# Substitutions in a minibinder for a Nakamurella WXG100 protein

The target is a WXG100 family protein from Nakamurella, or possibly one domain of it.

Target sequence: MSLVGMDVDVVKGIGKDLGTQAQAIQTSINAINKLLDNAKQNWKGKDSDHFEQLWHGQYQGQMRKIQSDIEDLGKAAIKNAGEQERTSGSY

Starting binder sequence: ESEAIKVLTEIESRIEDGIKKIKAFAKVADEEYADDIAEILEGLEDILEDIQDLIEEEEEEEEE

Predicted starting complex, target first:
């Protein structure tokens, strides 16, 4: 079997690691949102407004999509590994 | 003054770490996922570059 057809338990572990990475990206999104809430007190000027516009207009959506895509990859890897295990054992 | 740079730098580090982990997954992932992985890496690298540009712009404006 190819490298990507290796041990089911290893593939499932990698899928769980991707889920952890998706959570790390979500944490980064939350940290940026908290920064912007605090920036009205501590980060003054044109650059704070510029980043806020880019964040809400582009970056937050892109990071949420990336988070969702990574989560889906992890779930697909776990599901595919389970299906390969059942198919191999059933026939 | 430099609080914005500090937070942007922290996020830069988190995105870099995510890129490293996705590249490690790419080495073992089924070729079926190769396009999805490339799209994710491209998106993270684009965001990383924009964060780095914002850090540079913030540093230049603070010098004036």
């Amino acid at each position: 079997m190819s490298l990507v057809g290796m041990d089911v338990d290893v593939v499932k572990g990698i899928g769980k690691d991707l889920g952890t990475q998706a959570q790390a990206i979500q944490t980064s999104i939350n940290a940026i949102n908290k920064l912007l809430d605090n920036a009205k007190q501590n980060w003054k000027g044109k650059d704070s407004d510029h980043f806020e516009q880019l964040w809400h207009g582009q970056y937050q959506g892109q990071m949420r999509k990336i988070q969702s895509d990574i989560e889906d990859l992890g779930k697909a890897a776990i599901k595919n590994a389970g299906e390969q295990e059942r198919t191999s054992g059933s026939y | 003054e430099s609080e914005a740079i500090k937070v942007l730098t922290e996020i830069e580090s988190r995105i870099e770490d995510g890129i490293k982990k996705i590249k490690a997954f790419a080495k073992v992932a089924d070729e079926e996922y190769a396009d999805d992985i490339a799209e994710i890496l491209e998106g993270l690298e684009d965001i990383l570059e924009d964060i780095q540009d914002l850090i540079e712009e913030e540093e230049e404006e603070e010098e004036e």

All structures and binding effects here are computed estimates, untested by experiment.

## Round 1: aspartate 30 to valine

Problem: Is aspartate 30 to valine bad news for the binder's predicted binding?

Solution: Neither good nor bad, so the starting design remains the parent sequence. In the binder's loop, Asp30 only grazes target Asn80, whereas valine meets target Met6. The binder shifts, and its Tyr33 reaches target Ala77, but its Ile22 leaves target Ile70 and its Glu39 loses a salt bridge to target Lys65. Gains and losses may cancel.

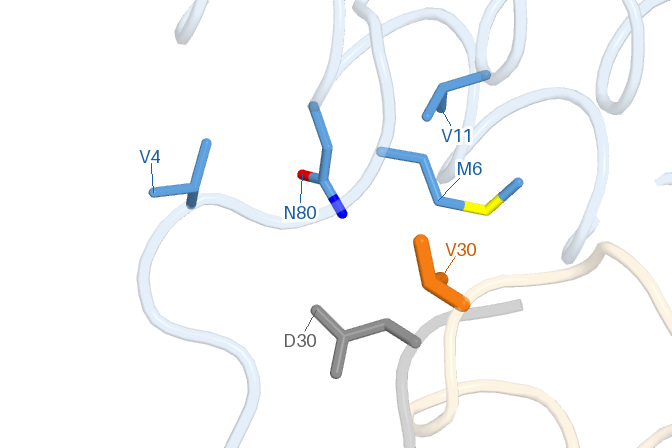
Aspartate 30 to valine near target Met6 and Asn80, with the old side chain gray, the new one orange and target residues blue. Dashes in these pictures mark polar contacts in a single prediction; the discussion ignores those that don't recur across predictions.

## Round 2: alanine 4 to leucine and lysine 21 to glutamate

Problem: Do alanine 4 to leucine and lysine 21 to glutamate together improve predicted binding, or are they a liability?

Solution: They are a liability, and both are dropped. In the binder's first helix, Ala4 lies against target Trp43 and Lys21 against target Gln21. The variant cannot be placed reliably, so its contacts are unknown. Either the added bulk or the reversed charge could be responsible.

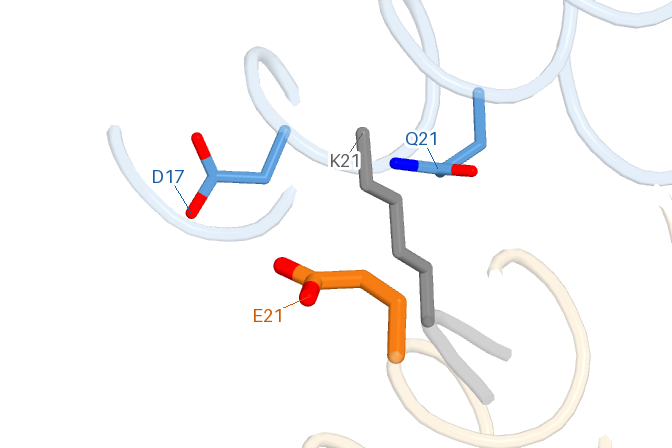
Lysine 21 to glutamate with target Asp17 and Gln21.

## Round 3: leucine 44 to valine

Problem: Does leucine 44 to valine strengthen or weaken the modeled complex?

Solution: It weakens it and is discarded. Leu44, in the binder's second helix, rests against target Ile66. With valine, no dependable binding arrangement emerges. The shorter side chain may fail to span this hydrophobic gap.

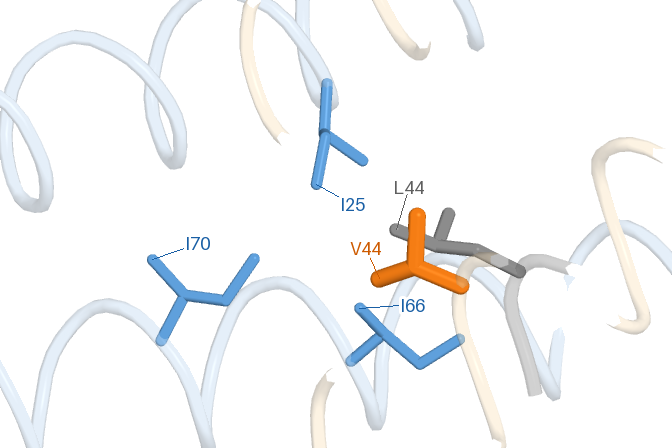
Leucine 44 to valine with target Ile25, Ile66 and Ile70.

## Round 4: aspartate 30 to glycine

Problem: How would you summarize the predicted binding of the aspartate 30 to glycine variant?

Solution: Essentially unaltered, and the parent sequence stays. The binder's faint contact with target Asn80 goes, and glycine finds no consistent partner. With valine also neutral, this loop side chain appears to contribute little.

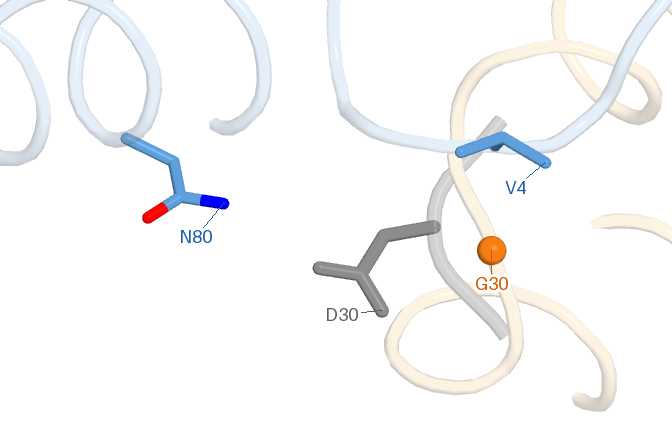
Aspartate 30 to glycine near target Val4 and Asn80.

## Round 5: phenylalanine 25 to isoleucine

Problem: What does phenylalanine 25 to isoleucine do to the predicted strength of the complex?

Solution: It strengthens it, giving a new parent sequence. Phe25, in the binder's first helix, contacts target Ile14 and Leu18, while isoleucine contacts Asp17 and Leu18. The binder shifts, bringing its Glu3 against target Asn42 and Trp43 and its Val7 against Trp43, though its Glu39 loses the salt bridge to target Lys65. Replacing the bulky ring may let the helix settle better along its length.

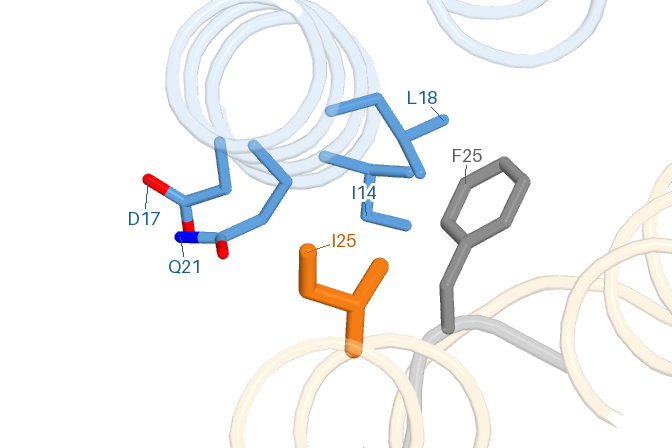
Phenylalanine 25 to isoleucine with target Ile14, Asp17, Leu18 and Gln21.

## Round 6: glycine 18 to alanine

Problem: What is the computed verdict on glycine 18 to alanine?

Solution: Neutral, so it is not kept. In the binder's first helix, Gly18 brushes target Gln21, and alanine brushes Gln21 and Ile25. Elsewhere, binder Ile15 reaches target Met63 while binder Arg14 leaves target Ala31. The added methyl group seems to fit without burying much surface.

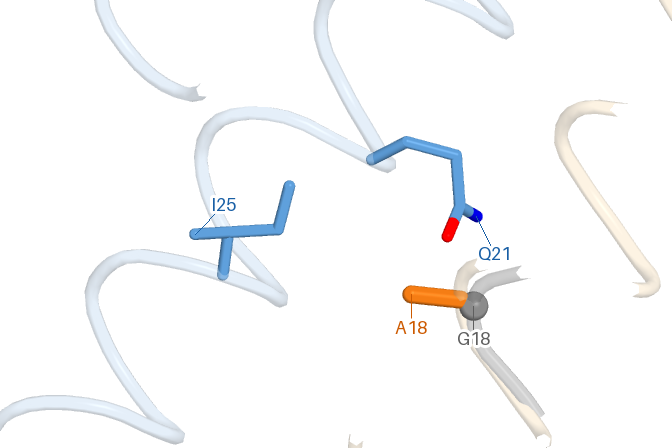
Glycine 18 to alanine with target Gln21 and Ile25.

## Round 7: glutamate 3 to valine

Problem: Is glutamate 3 to valine bad news for predicted binding?

Solution: No, it is good news, and valine joins the parent sequence. Both residues, near the start of the binder's first helix, touch target Asn42 and Trp43. A compact nonpolar group plausibly suits the tryptophan ring better than a charged one. Binder Ile15 and Ile51 also gain contact with target Met63 and Tyr59, respectively.

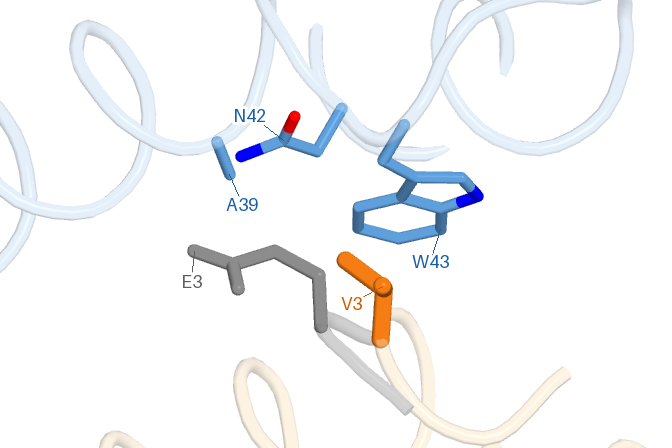
Glutamate 3 to valine with target Ala39, Asn42 and Trp43.

## Round 8: valine 3 to histidine

Problem: Does valine 3 to histidine improve predicted binding, or is it a liability?

Solution: It is a liability, so the binder keeps valine. Histidine touches the same target residues, Asn42 and Trp43, so contacts alone do not explain the decline. Like glutamate, it is larger and more polar than valine, which may suit this spot poorly.

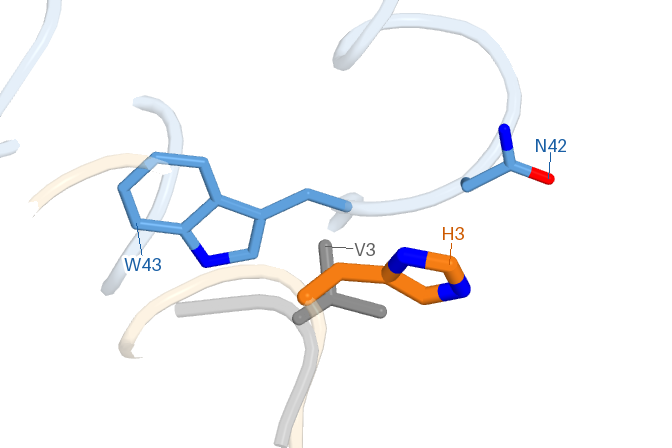
Valine 3 to histidine with target Asn42 and Trp43.

## Round 9: leucine 8 to tryptophan and glutamate 32 to histidine

Problem: Do leucine 8 to tryptophan and glutamate 32 to histidine strengthen or weaken the modeled complex?

Solution: They do neither, and the parent sequence stands. In the binder's first helix, Leu8 meets target Phe51, and tryptophan also reaches Leu54 and Tyr59. In the binder's loop, Glu32 skims target Asn80, while histidine has no lasting partner. Nearby contacts reshuffle: binder Val7, for example, trades target Trp43 for Phe51. Such exchanges may offset the larger ring's reach, but the substitutions cannot be judged separately.

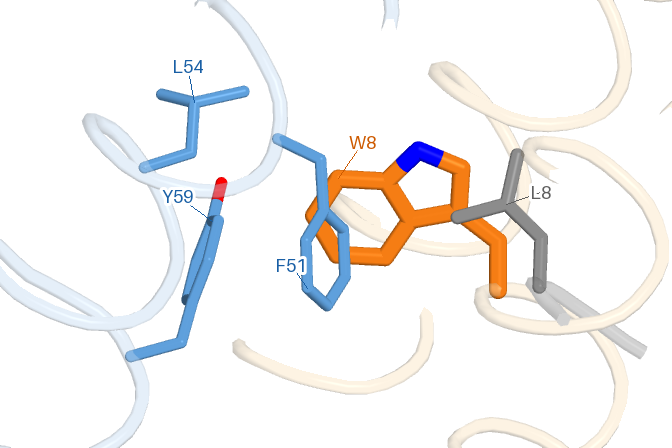
Leucine 8 to tryptophan with target Phe51, Leu54 and Tyr59.

## Round 10: isoleucine 25 to valine

Problem: How would you summarize the predicted binding of the isoleucine 25 to valine variant?

Solution: Reduced, so isoleucine stays. Both binder residues contact target Asp17 and Leu18, leaving no lost partner to blame. Since phenylalanine also fares worse than isoleucine, the site probably favors an intermediate size, which valine underfills.

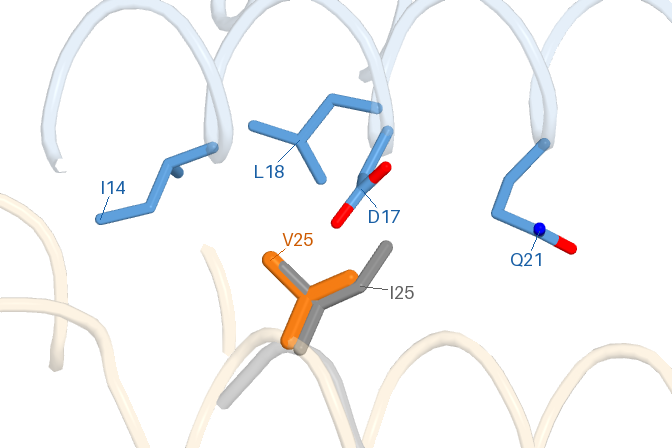
Isoleucine 25 to valine with target Ile14, Asp17, Leu18 and Gln21.

## Round 11: valine 28 to lysine and leucine 54 to phenylalanine

Problem: What do valine 28 to lysine and leucine 54 to phenylalanine do to the predicted strength of the complex?

Solution: They strengthen it, and both are carried forward. Late in the binder's first helix, Val28 hardly reaches target Ile14, whereas lysine lies against it and forms a salt bridge with target Asp17. In the second helix, phenylalanine keeps leucine's contact with target Phe51 and adds target His50 and Leu54. Charge pairing, broader aromatic packing or both may outweigh the loss of binder Ile47's contact with target Gln62 and binder Ile51's with target Tyr59.

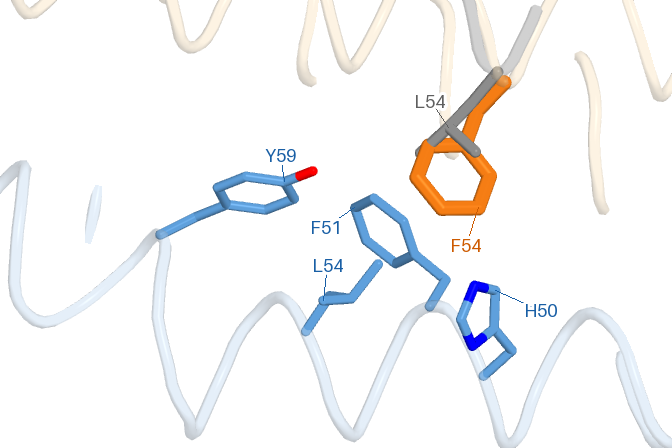
Leucine 54 to phenylalanine with target His50, Phe51, Leu54 and Tyr59.

## Round 12: leucine 8 to tyrosine and arginine 14 to tyrosine

Problem: What is the computed verdict on leucine 8 to tyrosine with arginine 14 to tyrosine?

Solution: Beneficial, and both enter the parent sequence. In the binder's first helix, Tyr8 meets target Trp43 and Phe51, as Leu8 does in the parent sequence. Arg14 touches target Ala31, while Tyr14 also covers Ser28 and Ile32. Binder Phe54 loses target His50. The flat rings may bury these surfaces more fully, though neither can be credited alone.

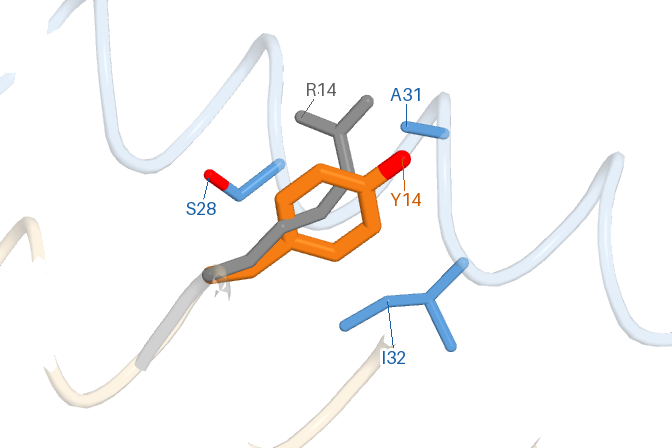
Arginine 14 to tyrosine with target Ser28, Ala31 and Ile32.

## Round 13: tyrosine 8 to alanine

Problem: Is tyrosine 8 to alanine bad news for predicted binding?

Solution: Yes, very bad news, and tyrosine is retained. Alanine keeps target Phe51 but loses Trp43. Although binder Ile51 regains target Tyr59, binder Asp50 loses its hydrogen bond to that residue, and binder Ile11 and Ile22 part from target Leu35 and Ile70, respectively. A large side chain here, whether leucine, tryptophan or tyrosine, appears to steady the wider interface.

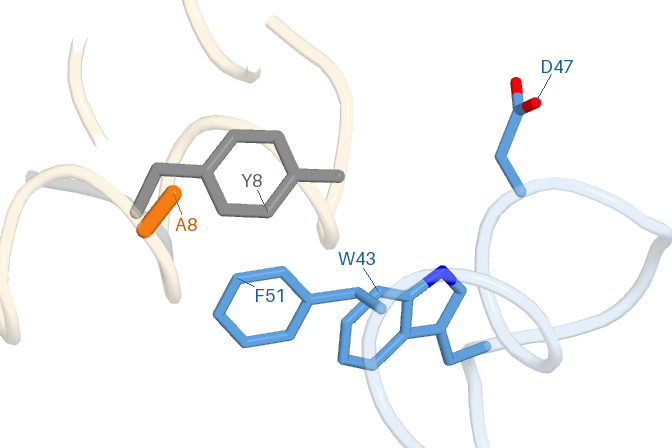
Tyrosine 8 to alanine with target Trp43, Asp47 and Phe51.

## Round 14: leucine 44 to isoleucine

Problem: Does leucine 44 to isoleucine improve predicted binding, or is it a liability?

Solution: Neither; it is neutral, and leucine stays. Isoleucine keeps target Ile66 and adds Met63. Elsewhere, binder Ile25 replaces binder Lys28 against target Ile14, and binder Asp30 leaves target Met6. Given the decline with valine, side-chain size seems to matter more here than branching.

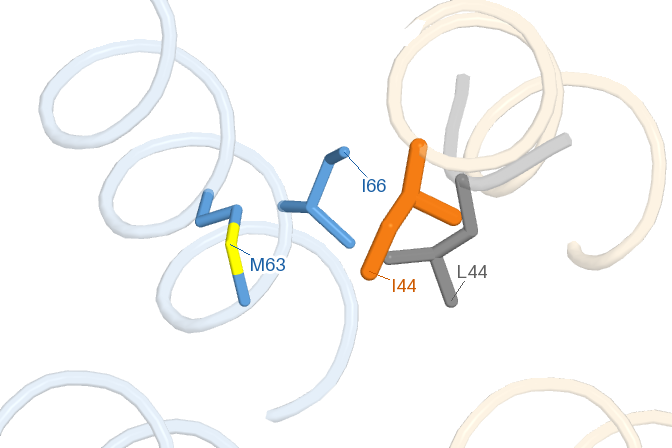
Leucine 44 to isoleucine with target Met63 and Ile66.

## Round 15: isoleucine 37 to phenylalanine

Problem: Does isoleucine 37 to phenylalanine strengthen or weaken the modeled complex?

Solution: It does neither and is not adopted. In the binder's second helix, Ile37 contacts target Leu18, and phenylalanine adds Leu73. However, binder Tyr33 loses target Val11 and Ala77, and binder Ile11 loses target Leu35. The ring may gain its hydrophobic contact at the expense of others.

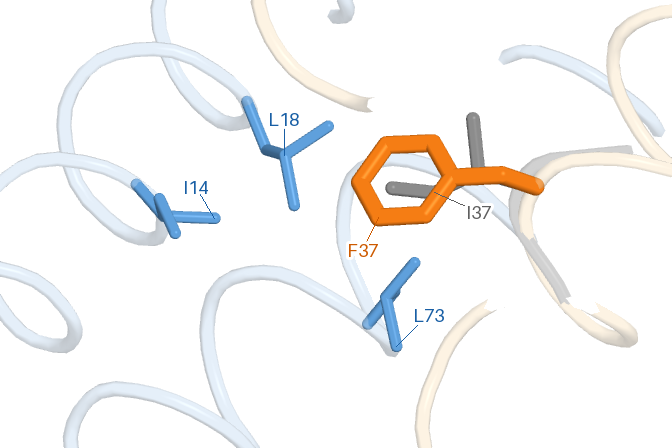
Isoleucine 37 to phenylalanine with target Ile14, Leu18 and Leu73.

## Round 16: glutamate 32 to leucine

Problem: How would you summarize the predicted binding of the glutamate 32 to leucine variant?

Solution: Enhanced, making this the parent sequence. In the binder's loop, Glu32 has no stable partner, but leucine nestles among target Val4, Met6, Val11 and Ile14. This nonpolar patch plausibly suits leucine better than polar glutamate or histidine. Binder Tyr33 also gains a hydrogen bond to the backbone of target Ala77 while leaving Val11, and binder Ala29 replaces binder Lys28 against target Ile14.

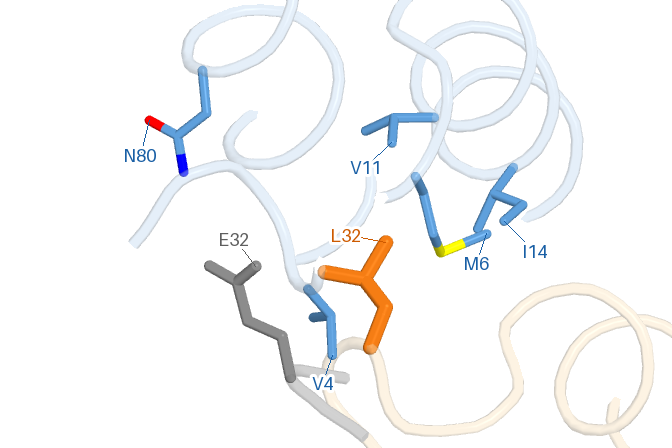
Glutamate 32 to leucine with target Val4, Met6, Val11 and Ile14.

## Round 17: isoleucine 37 to phenylalanine alongside Leu32

Problem: With binder Leu32 in place, what does isoleucine 37 to phenylalanine do to the predicted strength of the complex?

Solution: Nothing notable, so isoleucine remains. Ile37 now only grazes target Leu73, whereas phenylalanine leans on target Leu18. Binder Leu32 loses target Ile14, and binder Tyr33 loses its hydrogen bond to target Ala77. Again, the ring's gain seems balanced by losses in the neighboring loop.

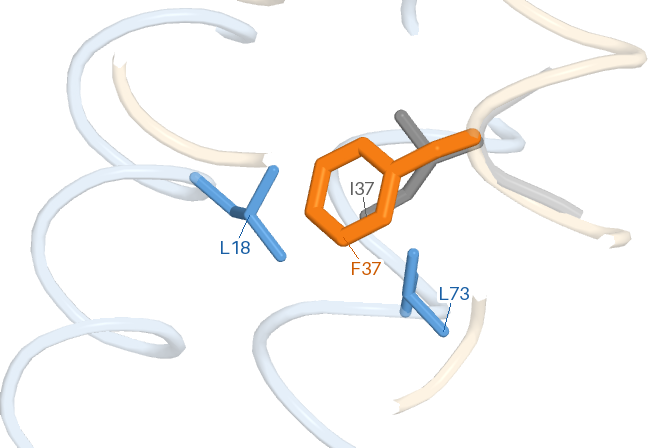
Isoleucine 37 to phenylalanine with target Leu18 and Leu73.

## What this target wants from a binder

The best design comes from round 16 and is predicted to bind far better than the starting design, with a confidently modeled interface. It carries the new residues Val3, Tyr8, Tyr14, Ile25, Lys28, Leu32 and Phe54.

Final binder sequence: ESVAIKVYTEIESYIEDGIKKIKAIAKKADELYADDIAEILEGLEDILEDIQDFIEEEEEEEEE

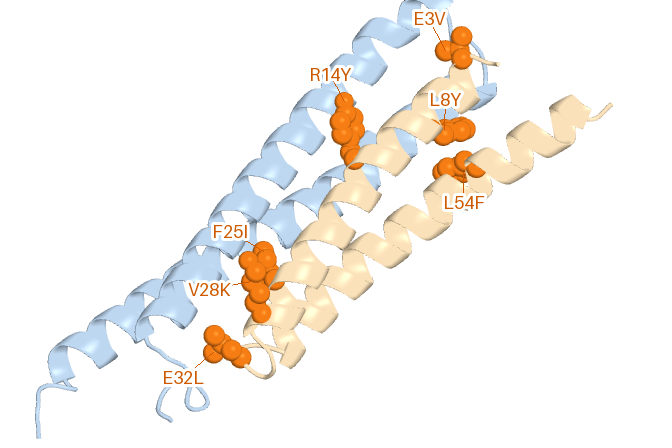
The final complex, with the target pale blue, the binder pale orange and side chains that differ from the start as orange spheres.

The predictions favor a largely hydrophobic binding face. Along the binder's first helix, they favor compact, nonpolar valine at position 3 beside target Trp43, a large side chain such as tyrosine at 8 against target Trp43 and Phe51, and mid-sized isoleucine at 25 against target Leu18. In the loop, leucine at 32 covers the patch around target Met6 and Val11. In the second helix, position 44 suits leucine or isoleucine against target Ile66.

Binder Tyr14 over target Ala31 and Ile32, binder Lys28 opposite target Asp17, and binder Phe54 beside target Phe51 are favored only as members of paired substitutions. Binder Tyr33 and Asp50, never varied, supply hydrogen bonds, the first to target Ala77 and Asn80 and the second to target Tyr59.

The substitutions tried at binder positions 18, 30 and 37 make little predicted difference. The predictions argue against glutamate or histidine at 3, phenylalanine or valine at 25, glutamate at 32, valine at 44, leucine at 4 combined with glutamate at 21, and above all alanine at 8.